# Tuning a nanobody against a head-tail adaptor

The target is a head-tail adaptor from Palleronia aestuarii: MKNVRLTRPLILERADRLPDGAGGFSETWEALGVLWADVAPRAGRQMAAPVATVSQMSYRIMVRGAPQSSPQRPVPGQRFRDGARVFHIRAVTEAAPLAHFLICFCDEEVAA

The starting binder is a nanobody: EVQLVESGGGLVQAGGSLRLSCVASGIESISYKMAWYRQPPGNERDWVATITRDGIHYADSVKGRFTVSRDNAKNTLYLQMNSLEPEDTATYYCWDAKKEIWGQGTLVTVSS

Folding the sequences together gives this model.
Amino acid sequence: MKNVRLTRPLILERADRLPDGAGGFSETWEALGVLWADVAPRAGRQMAAPVATVSQMSYRIMVRGAPQSSPQRPVPGQRFRDGARVFHIRAVTEAAPLAHFLICFCDEEVAA
Amino acid sequence: EVQLVESGGGLVQAGGSLRLSCVASGIESISYKMAWYRQPPGNERDWVATITRDGIHYADSVKGRFTVSRDNAKNTLYLQMNSLEPEDTATYYCWDAKKEIWGQGTLVTVSS
């Protein structure tokens, strides 16, 4: 904890819904920026899911704090992406009274 | 193949100015969403500024001193840096959000 290492570059993305030309919508993900992160799994949080559904692993992803108005501030409903790995942000909290870091509680989609 | 190439870095005295350029090589234009980052010696890469179709956003530490612009005819992104301080010493990188590529970086050293 004292030696937080923000060394993994993750792409912060938000969902966009675009008309598909047939009266429906397609969902795409738009990159908002790159954040350097400390990615740590939460032990014992794996969902017990059937093989046919995606198993999800819980993660705590720590990034540098940002003002509420910053386009670089993660919010629930966004996701982090690291290549093929995707971490959906479920909650965001400040790591200290001074809000120097943000802790993002995430679920990773893992292909079965 | 697309590569981003930064240029314009160098040694400058405090209070001085530099203009950085980022140009894409190859046949594709730079994306509408581009960003500048910087990595101070011995530290993590930090966000500096982002340009999108809807506007330009700056980190608080550079607001009022740095200006981002683009020249689509030259396929070039610029970072005008004024009132430079020793704390601005870093390797500066451009990032293309859609292509998800970085340039190689250009070193800026600000002496007191």
């Amino acid at each position: 904890m004292k030696n937080v290492r923000l060394t993994r570059p993750l792409i912060l993305e938000r969902a966009d819904r675009l008309p598909d030309g047939a009266g429906g919508f397609s969902e795409t993900w738009e990159a908002l920026g790159v954040l350097w992160a400390d990615v740590a799994p939460r032990a014992g949080r794996q969902m017990a899911a059937p093989v046919a559904t995606v198993s999800q692993m819980s993660y705590r992803i720590m990034v540098r704090g940002a003002p509420q108005s910053s386009p670089q501030r993660p919010v629930p409903g966004q996701r982090f992406r690291d290549g093929a790995r995707v971490f959906h942000i479920r909650a965001v909290t400040e790591a200290a009274p001074l809000a120097h870091f943000l802790i993002c509680f995430c679920d990773e989609e893992v292909a079965a | 193949e697309v590569q981003l190439v930064e240029s314009g870095g160098g040694l400058v005295q405090a209070g001085g100015s530099l203009r950085l350029s980022c140009v894409a090589s190859g046949i594709e234009s730079i994306s509408y969403k581009m960003a500048w980052y910087r990595q101070p010696p011995g530290n993590e890469r930090d966000w500096v500024a982002t340009i999108t179709r809807d506007g330009i956003h700056y980190a608080d530490s550079v607001k009022g001193r740095f200006t981002v612009s683009r020249d689509n005819a030259k396929n070039t992104l610029y970072l005008q840096m004024n009132s430079l301080e020793p704390e601005d010493t870093a390797t500066y990188y451009c990032w293309d959000a859609k292509k998800e590529i970085w340039g190689q970086g250009t070193l800026v050293t600000v002496s007191s």

The site centres on a target strand running through Ala31, Val34 and Trp36, with a loop around Pro71 nearby. Numbering is sequential along each chain, not by an antibody scheme. Every structure and binding outcome here is predicted, and nothing has been measured. Each design mutates the baseline, the best binder so far.

## The CDRs and the central strand

How do K33N, A97L and E100Q affect affinity? In CDR1, Lys33 pairs with target Glu30 and hydrogen-bonds to the target's Ala31 backbone. In CDR3, Ala97 grazes that alanine, while Glu100 contacts target Ile11 and pairs with target Arg81. Predicted affinity falls sharply, and no reliable pose emerges. Removing both salt bridges may contribute, but the mutations can't be separated.

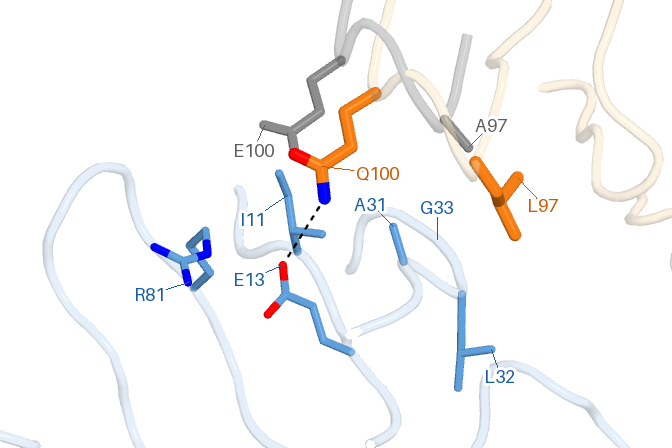
E100Q and A97L near target Ile11, Ala31 and Arg81, with old side chains gray, new ones orange and target residues blue. The close-ups each come from a single predicted structure, whose polar contacts are dashed; the text goes by what most predictions agree on, which may be fewer bonds.

Would D54E, at a CDR2 position with no lasting target contact, make the complex more or less stable? It is predicted to be about equally stable. Glu54 keeps the charge and finds no partner either.

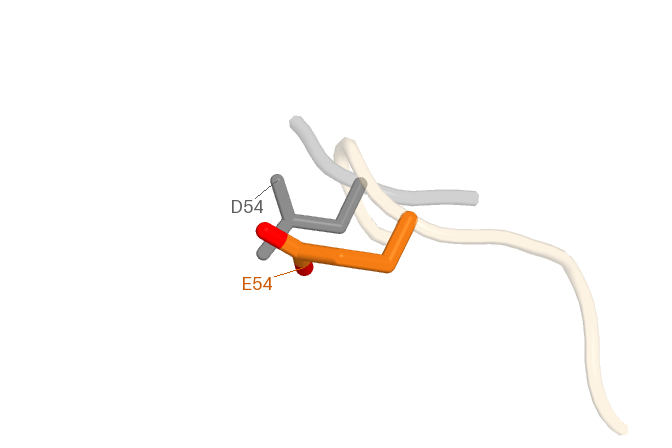
D54E, with no target residue close enough to draw.

What happens with H57P, W95Y and E100D? His57 in CDR2 rests on target Pro71, Trp95 in CDR3 covers target Gly33 and Val34, and Glu100 reaches target Arg81. Predicted binding gets much weaker, with no dependable pose. A constrained backbone, a smaller ring and a shorter acid are all plausible causes.

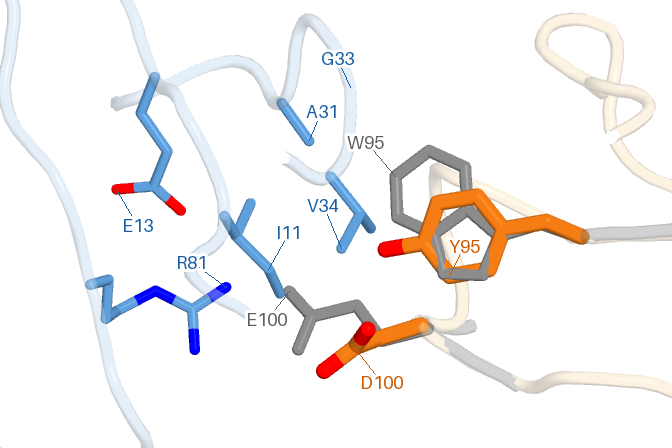
W95Y and E100D laid onto the earlier pose, near target Gly33, Val34 and Arg81.

How should a design with S29I and K33R rank? Ser29 in CDR1 has no steady contact, while Lys33 holds target Glu30 and Ala31. It ranks above the baseline in predicted binding and replaces it. Ile29 stays unengaged, but Arg33 keeps the salt bridge and packs against target Leu32, despite sitting near target Arg14. Binder Trp95 spreads onto target Ala31 and Leu32, and binder Tyr37 hydrogen-bonds to target Gln72. Arginine's broad tip may seat the strand better, though the two mutations arrive together.

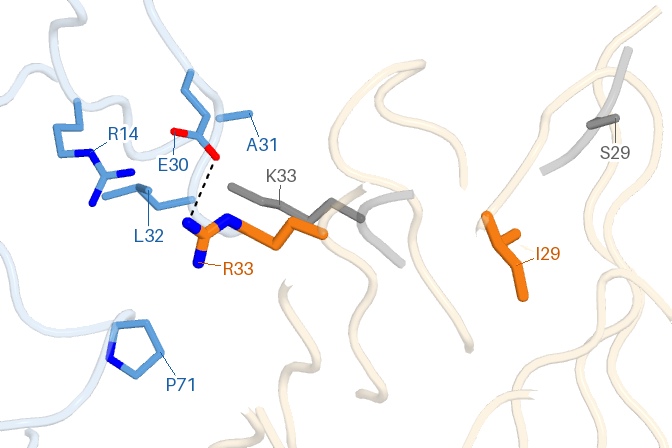
K33R and S29I, with target Arg14, Glu30 and Leu32.

How do R33K, I56D and A97M look? Arg33 touches target Glu30 and Leu32, Ile56 in CDR2 has no regular partner, and Ala97 brushes target Ala31. Poor: predicted binding deteriorates greatly. Lys33 keeps the salt bridge, Asp56 stays unengaged and Met97 packs on target Ala31. However, the Leu32 contact goes, as do the recent gains at binder Trp95 and Tyr37, suggesting that these mattered.

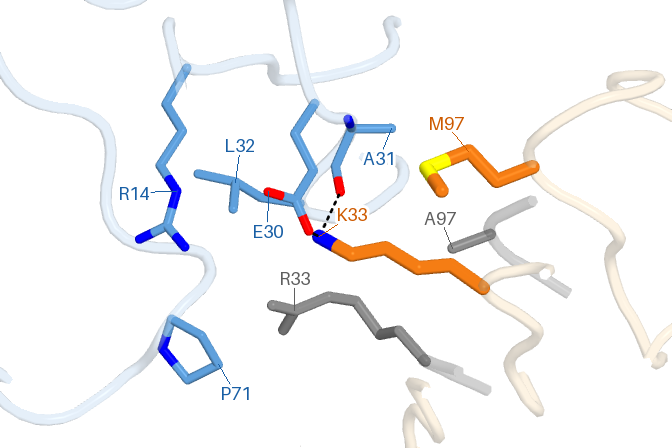
R33K and A97M, with target Glu30, Ala31 and Leu32.

True or false: W95N, A97L and E100I strengthen binding? Trp95 spans target Ala31 through Val34, Ala97 skims target Ala31, and Glu100 pairs with target Arg81. False; predicted binding is far weaker, and the pose is uncertain. A small polar asparagine probably can't replace tryptophan's broad surface, though all three mutations are suspects.

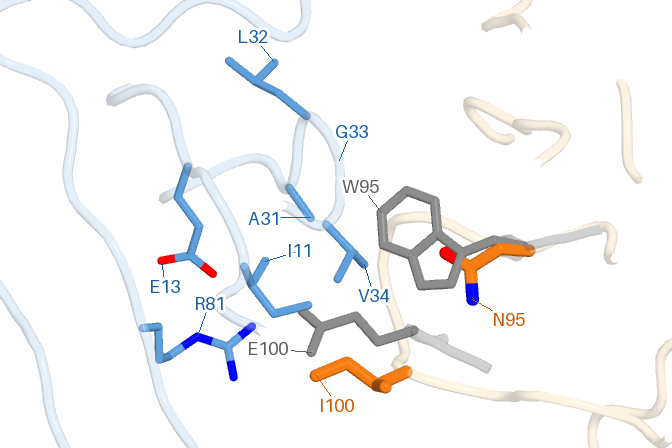
E100I and W95N laid onto the earlier pose, near target Leu32, Val34 and Arg81.

## The CDR1 loop

What does I30K do to affinity, given that binder Ile30 makes no steady contact? Predicted affinity increases, and this becomes the baseline. Lys30 doesn't engage the target either, so the contacts leave the gain unexplained.

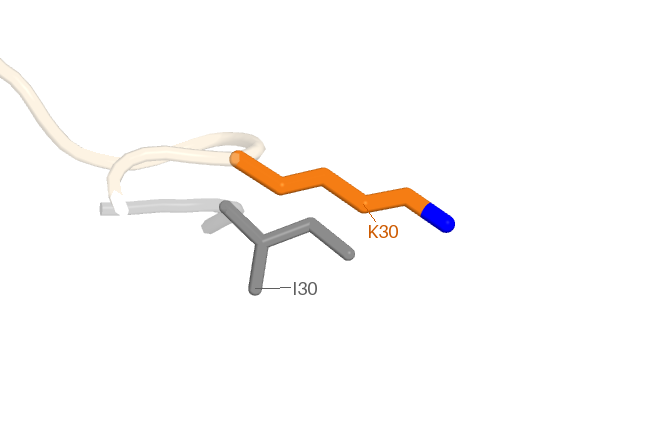
I30K, with no target residue within drawing range.

Would R33G, at the residue touching target Glu30 and Leu32, make the complex more or less stable? Less stable, the prediction says. Gly33 holds nothing and the pose shifts, bringing binder Thr50 to target Leu32 while binder Trp95 loses it. The arginine seems to help set the binder's position.

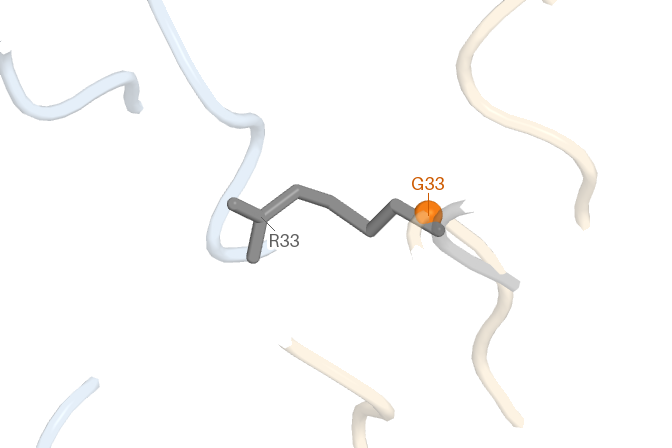
R33G, with the old binder laid onto the new pose and no target residue near enough to draw.

## CDR2 and the edges of the site

What happens with D54E, I56Q and E100L? Asp54 and Ile56 have no stable partners, while Glu100 touches target Ala31 and pairs with target Arg81, close to the like-charged target Glu13. Predicted binding is roughly unchanged, so the baseline stays. Glu54 and Gln56 remain unengaged, and Leu100 packs on target Ile11. Hydrophobic contact and relief from repulsion may offset the lost salt bridge.

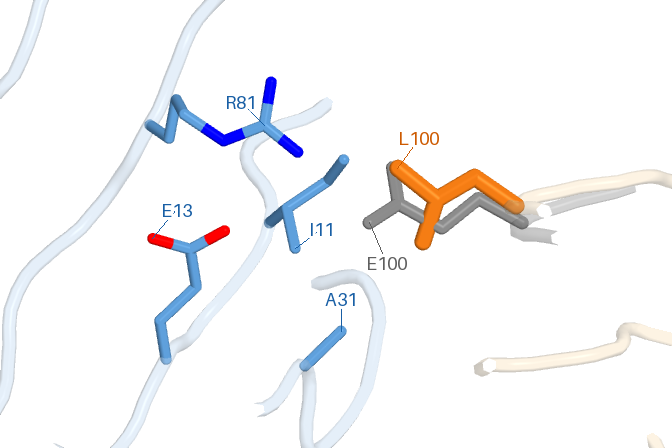
E100L, with target Ile11, Glu13 and Arg81.

Where does a design with Y32R in CDR1 and T52S and D54E in CDR2 rank? None of the old residues holds a steady contact. It is predicted to bind better and becomes the baseline. Arg32 and Ser52 remain unengaged, but Glu54 now forms a salt bridge with target Arg14, and binder His57 adds target Ser70. D54E alone changed little earlier, so its extra reach may help only alongside the other changes.

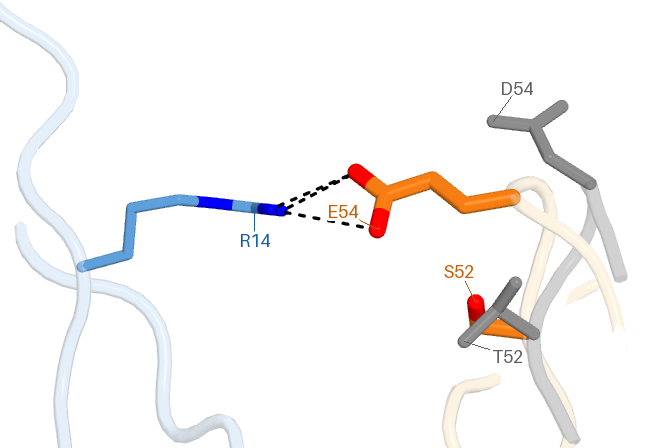
D54E and T52S, with target Arg14.

How does Y58L look, where CDR2's Tyr58 only grazes target Pro67? Unremarkable, with predicted binding about the same, and it isn't kept. Leu58 grazes the same proline, so the ring probably contributes little.

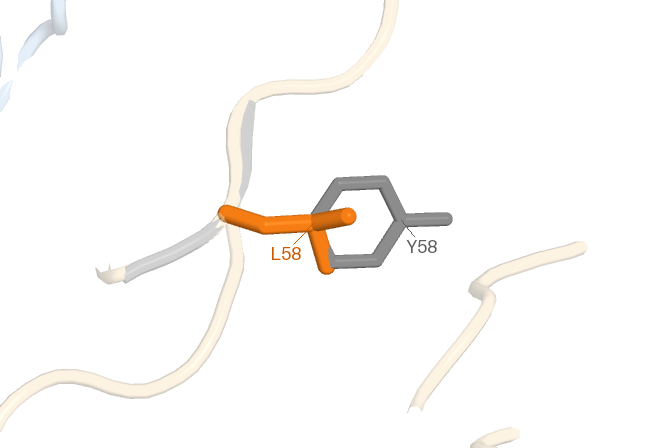
Y58L, with no target residue close enough to show.

True or false: R33P, E54V and Y58F strengthen binding? Arg33 packs on target Leu32, Glu54 pairs with target Arg14, and Tyr58 skims target Pro67. False; predicted binding drops steeply. The binder adopts a different pose, with Pro33 brushing target Ala91 through Thr93, Val54 on target Gln68 and Phe58 out of contact. Losing two anchors together is a likely cause.

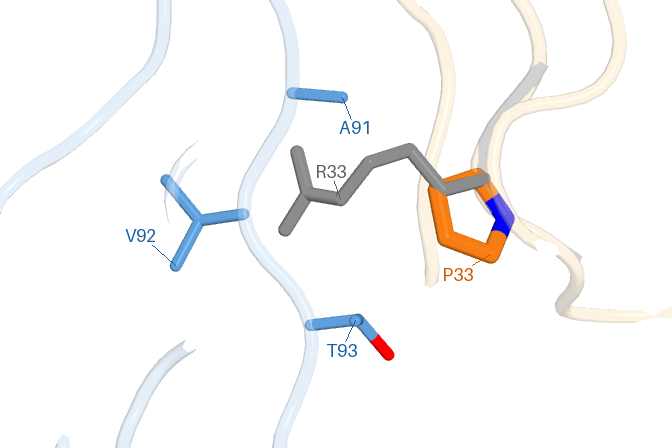
R33P, with the old binder laid onto the new pose, near target Ala91, Val92 and Thr93.

## Between the strand and the Pro71 loop

How does T50Y affect affinity, given that Thr50 in CDR2 rests on target Pro71? Predicted affinity decreases sharply. Tyr50 keeps that contact and adds a hydrogen bond to the target's Leu32 backbone, while binder His57 loses target Ser70. The large ring may fit awkwardly here despite the extra bond.

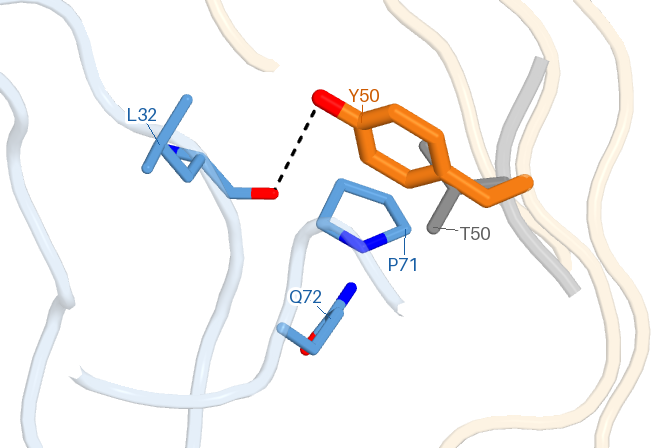
T50Y, with target Leu32, Pro71 and Gln72.

Would W95I and E100L make the complex more or less stable? Trp95 covers target Leu32 through Val34, and Glu100 pairs with target Arg81. The modelled complex is far less stable, with no trustworthy pose. An earlier design tolerated E100L, so suspicion falls on losing the tryptophan.

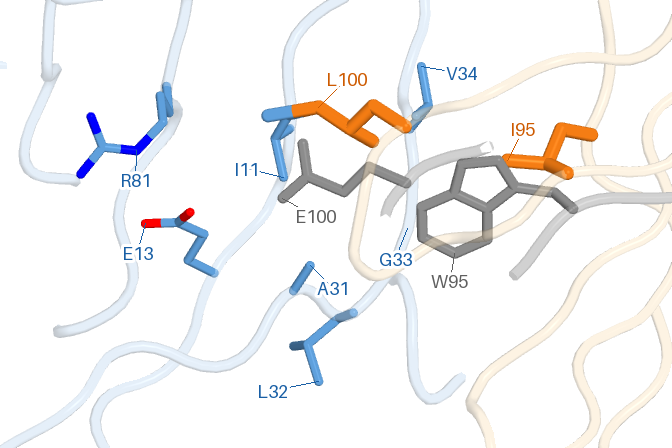
E100L and W95I, with target Leu32, Val34 and Arg81.

What happens with A97V, where Ala97 now packs on target Ala31? Predicted binding gets weaker. Val97 also reaches target Leu32, but binder Trp95 loses that contact. The branched side chain may crowd a more valuable neighbour.

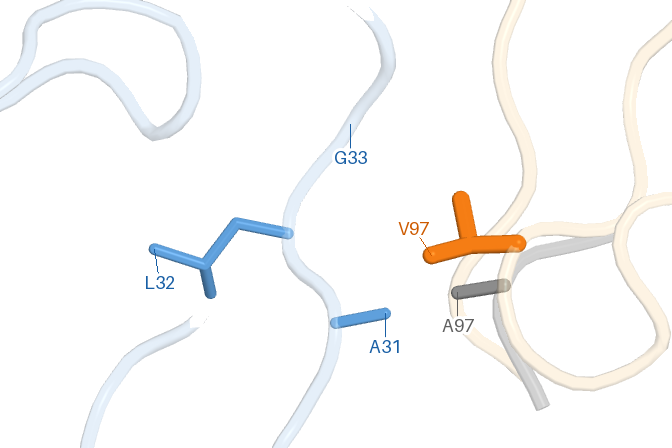
A97V, with target Ala31, Leu32 and Gly33.

How should R33K alone rank? In this baseline, Arg33 packs on target Leu32 and no longer pairs with target Glu30. It falls far below the baseline in predicted binding. Lys33 restores the salt bridge but leaves Leu32, and binder Thr50, His57 and Ala97 each lose a contact. Arginine's shape and packing appear to matter more than charge alone.

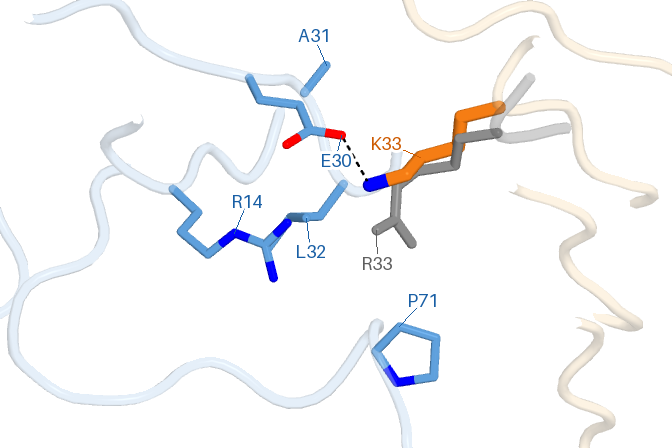
R33K, with target Arg14, Glu30 and Leu32.

How does W95V look, at the residue covering target Leu32, Gly33 and Val34? Very poor: predicted binding deteriorates badly, and no convincing pose remains. This single mutation isolates the tryptophan's importance. Glycine has no side chain, so this stretch of strand probably suits a wide, flat ring.

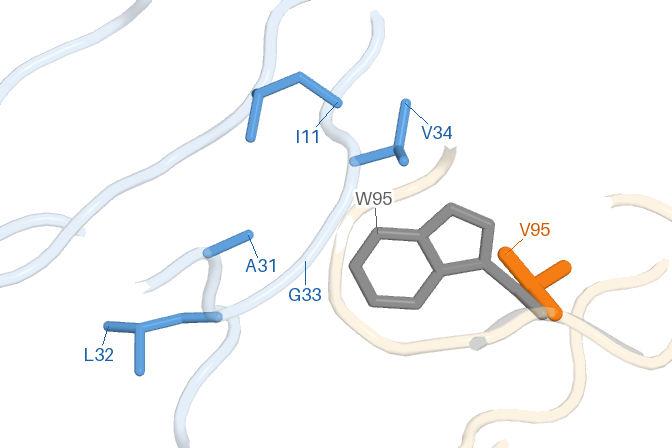
W95V laid onto the earlier pose, near target Leu32, Gly33 and Val34.

True or false: T50P, at the threonine touching target Pro71, strengthens binding? False; predicted binding is much weaker. Pro50 touches target Pro71 and Gln72, so the contacts don't explain the loss. Proline may disturb the binder's own backbone.

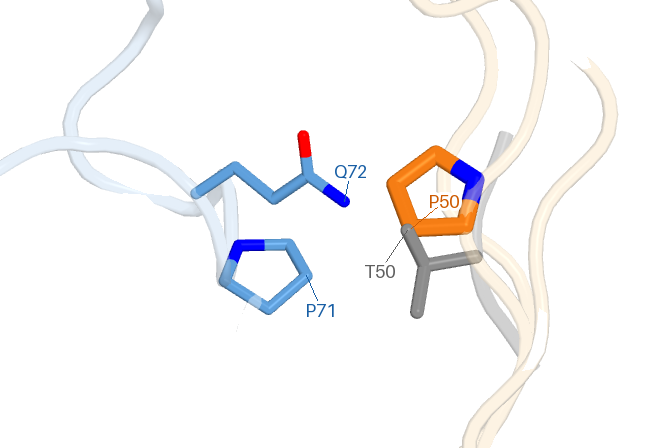
T50P, with target Pro71 and Gln72.

## What this target wants

The best design carries S29I, I30K, Y32R, K33R, T52S and D54E. It has a confidently modelled interface and is predicted to bind far better than the start.

Its sequence is: EVQLVESGGGLVQAGGSLRLSCVASGIEIKSRRMAWYRQPPGNERDWVATISREGIHYADSVKGRFTVSRDNAKNTLYLQMNSLEPEDTATYYCWDAKKEIWGQGTLVTVSS

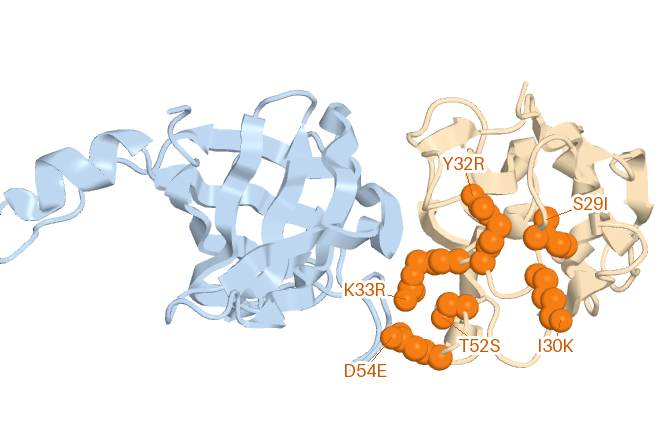
The final complex, with the target pale blue, the binder pale orange and side chains that differ from the start as orange spheres.

The predictions favor a binder that covers the target's central strand with tryptophan at 95 and packs arginine at 33 against target Leu32. Small residues suit the nearby positions: alanine at 97 against target Ala31, and threonine at 50 against target Pro71.

The framework supplies much of the rest, though these positions were never mutated. Binder Tyr37 and Trp102 pack on target Val34 and Trp36, binder Trp47 meets target Ser70 and Gln72, and binder Asp46 pairs with target Arg64.

At the edges, binder Glu54 and Glu100 meet target Arg14 and Arg81, although Glu54's benefit isn't isolated and position 100 accepted leucine in one combination. Lysine at binder position 30 is favored for reasons the contacts don't reveal.

The predictions argue against shrinking Trp95, replacing Arg33 even with lysine, enlarging Ala97, or putting tyrosine or proline at 50. An added contact is a poor guide by itself, especially when a neighbouring residue loses one.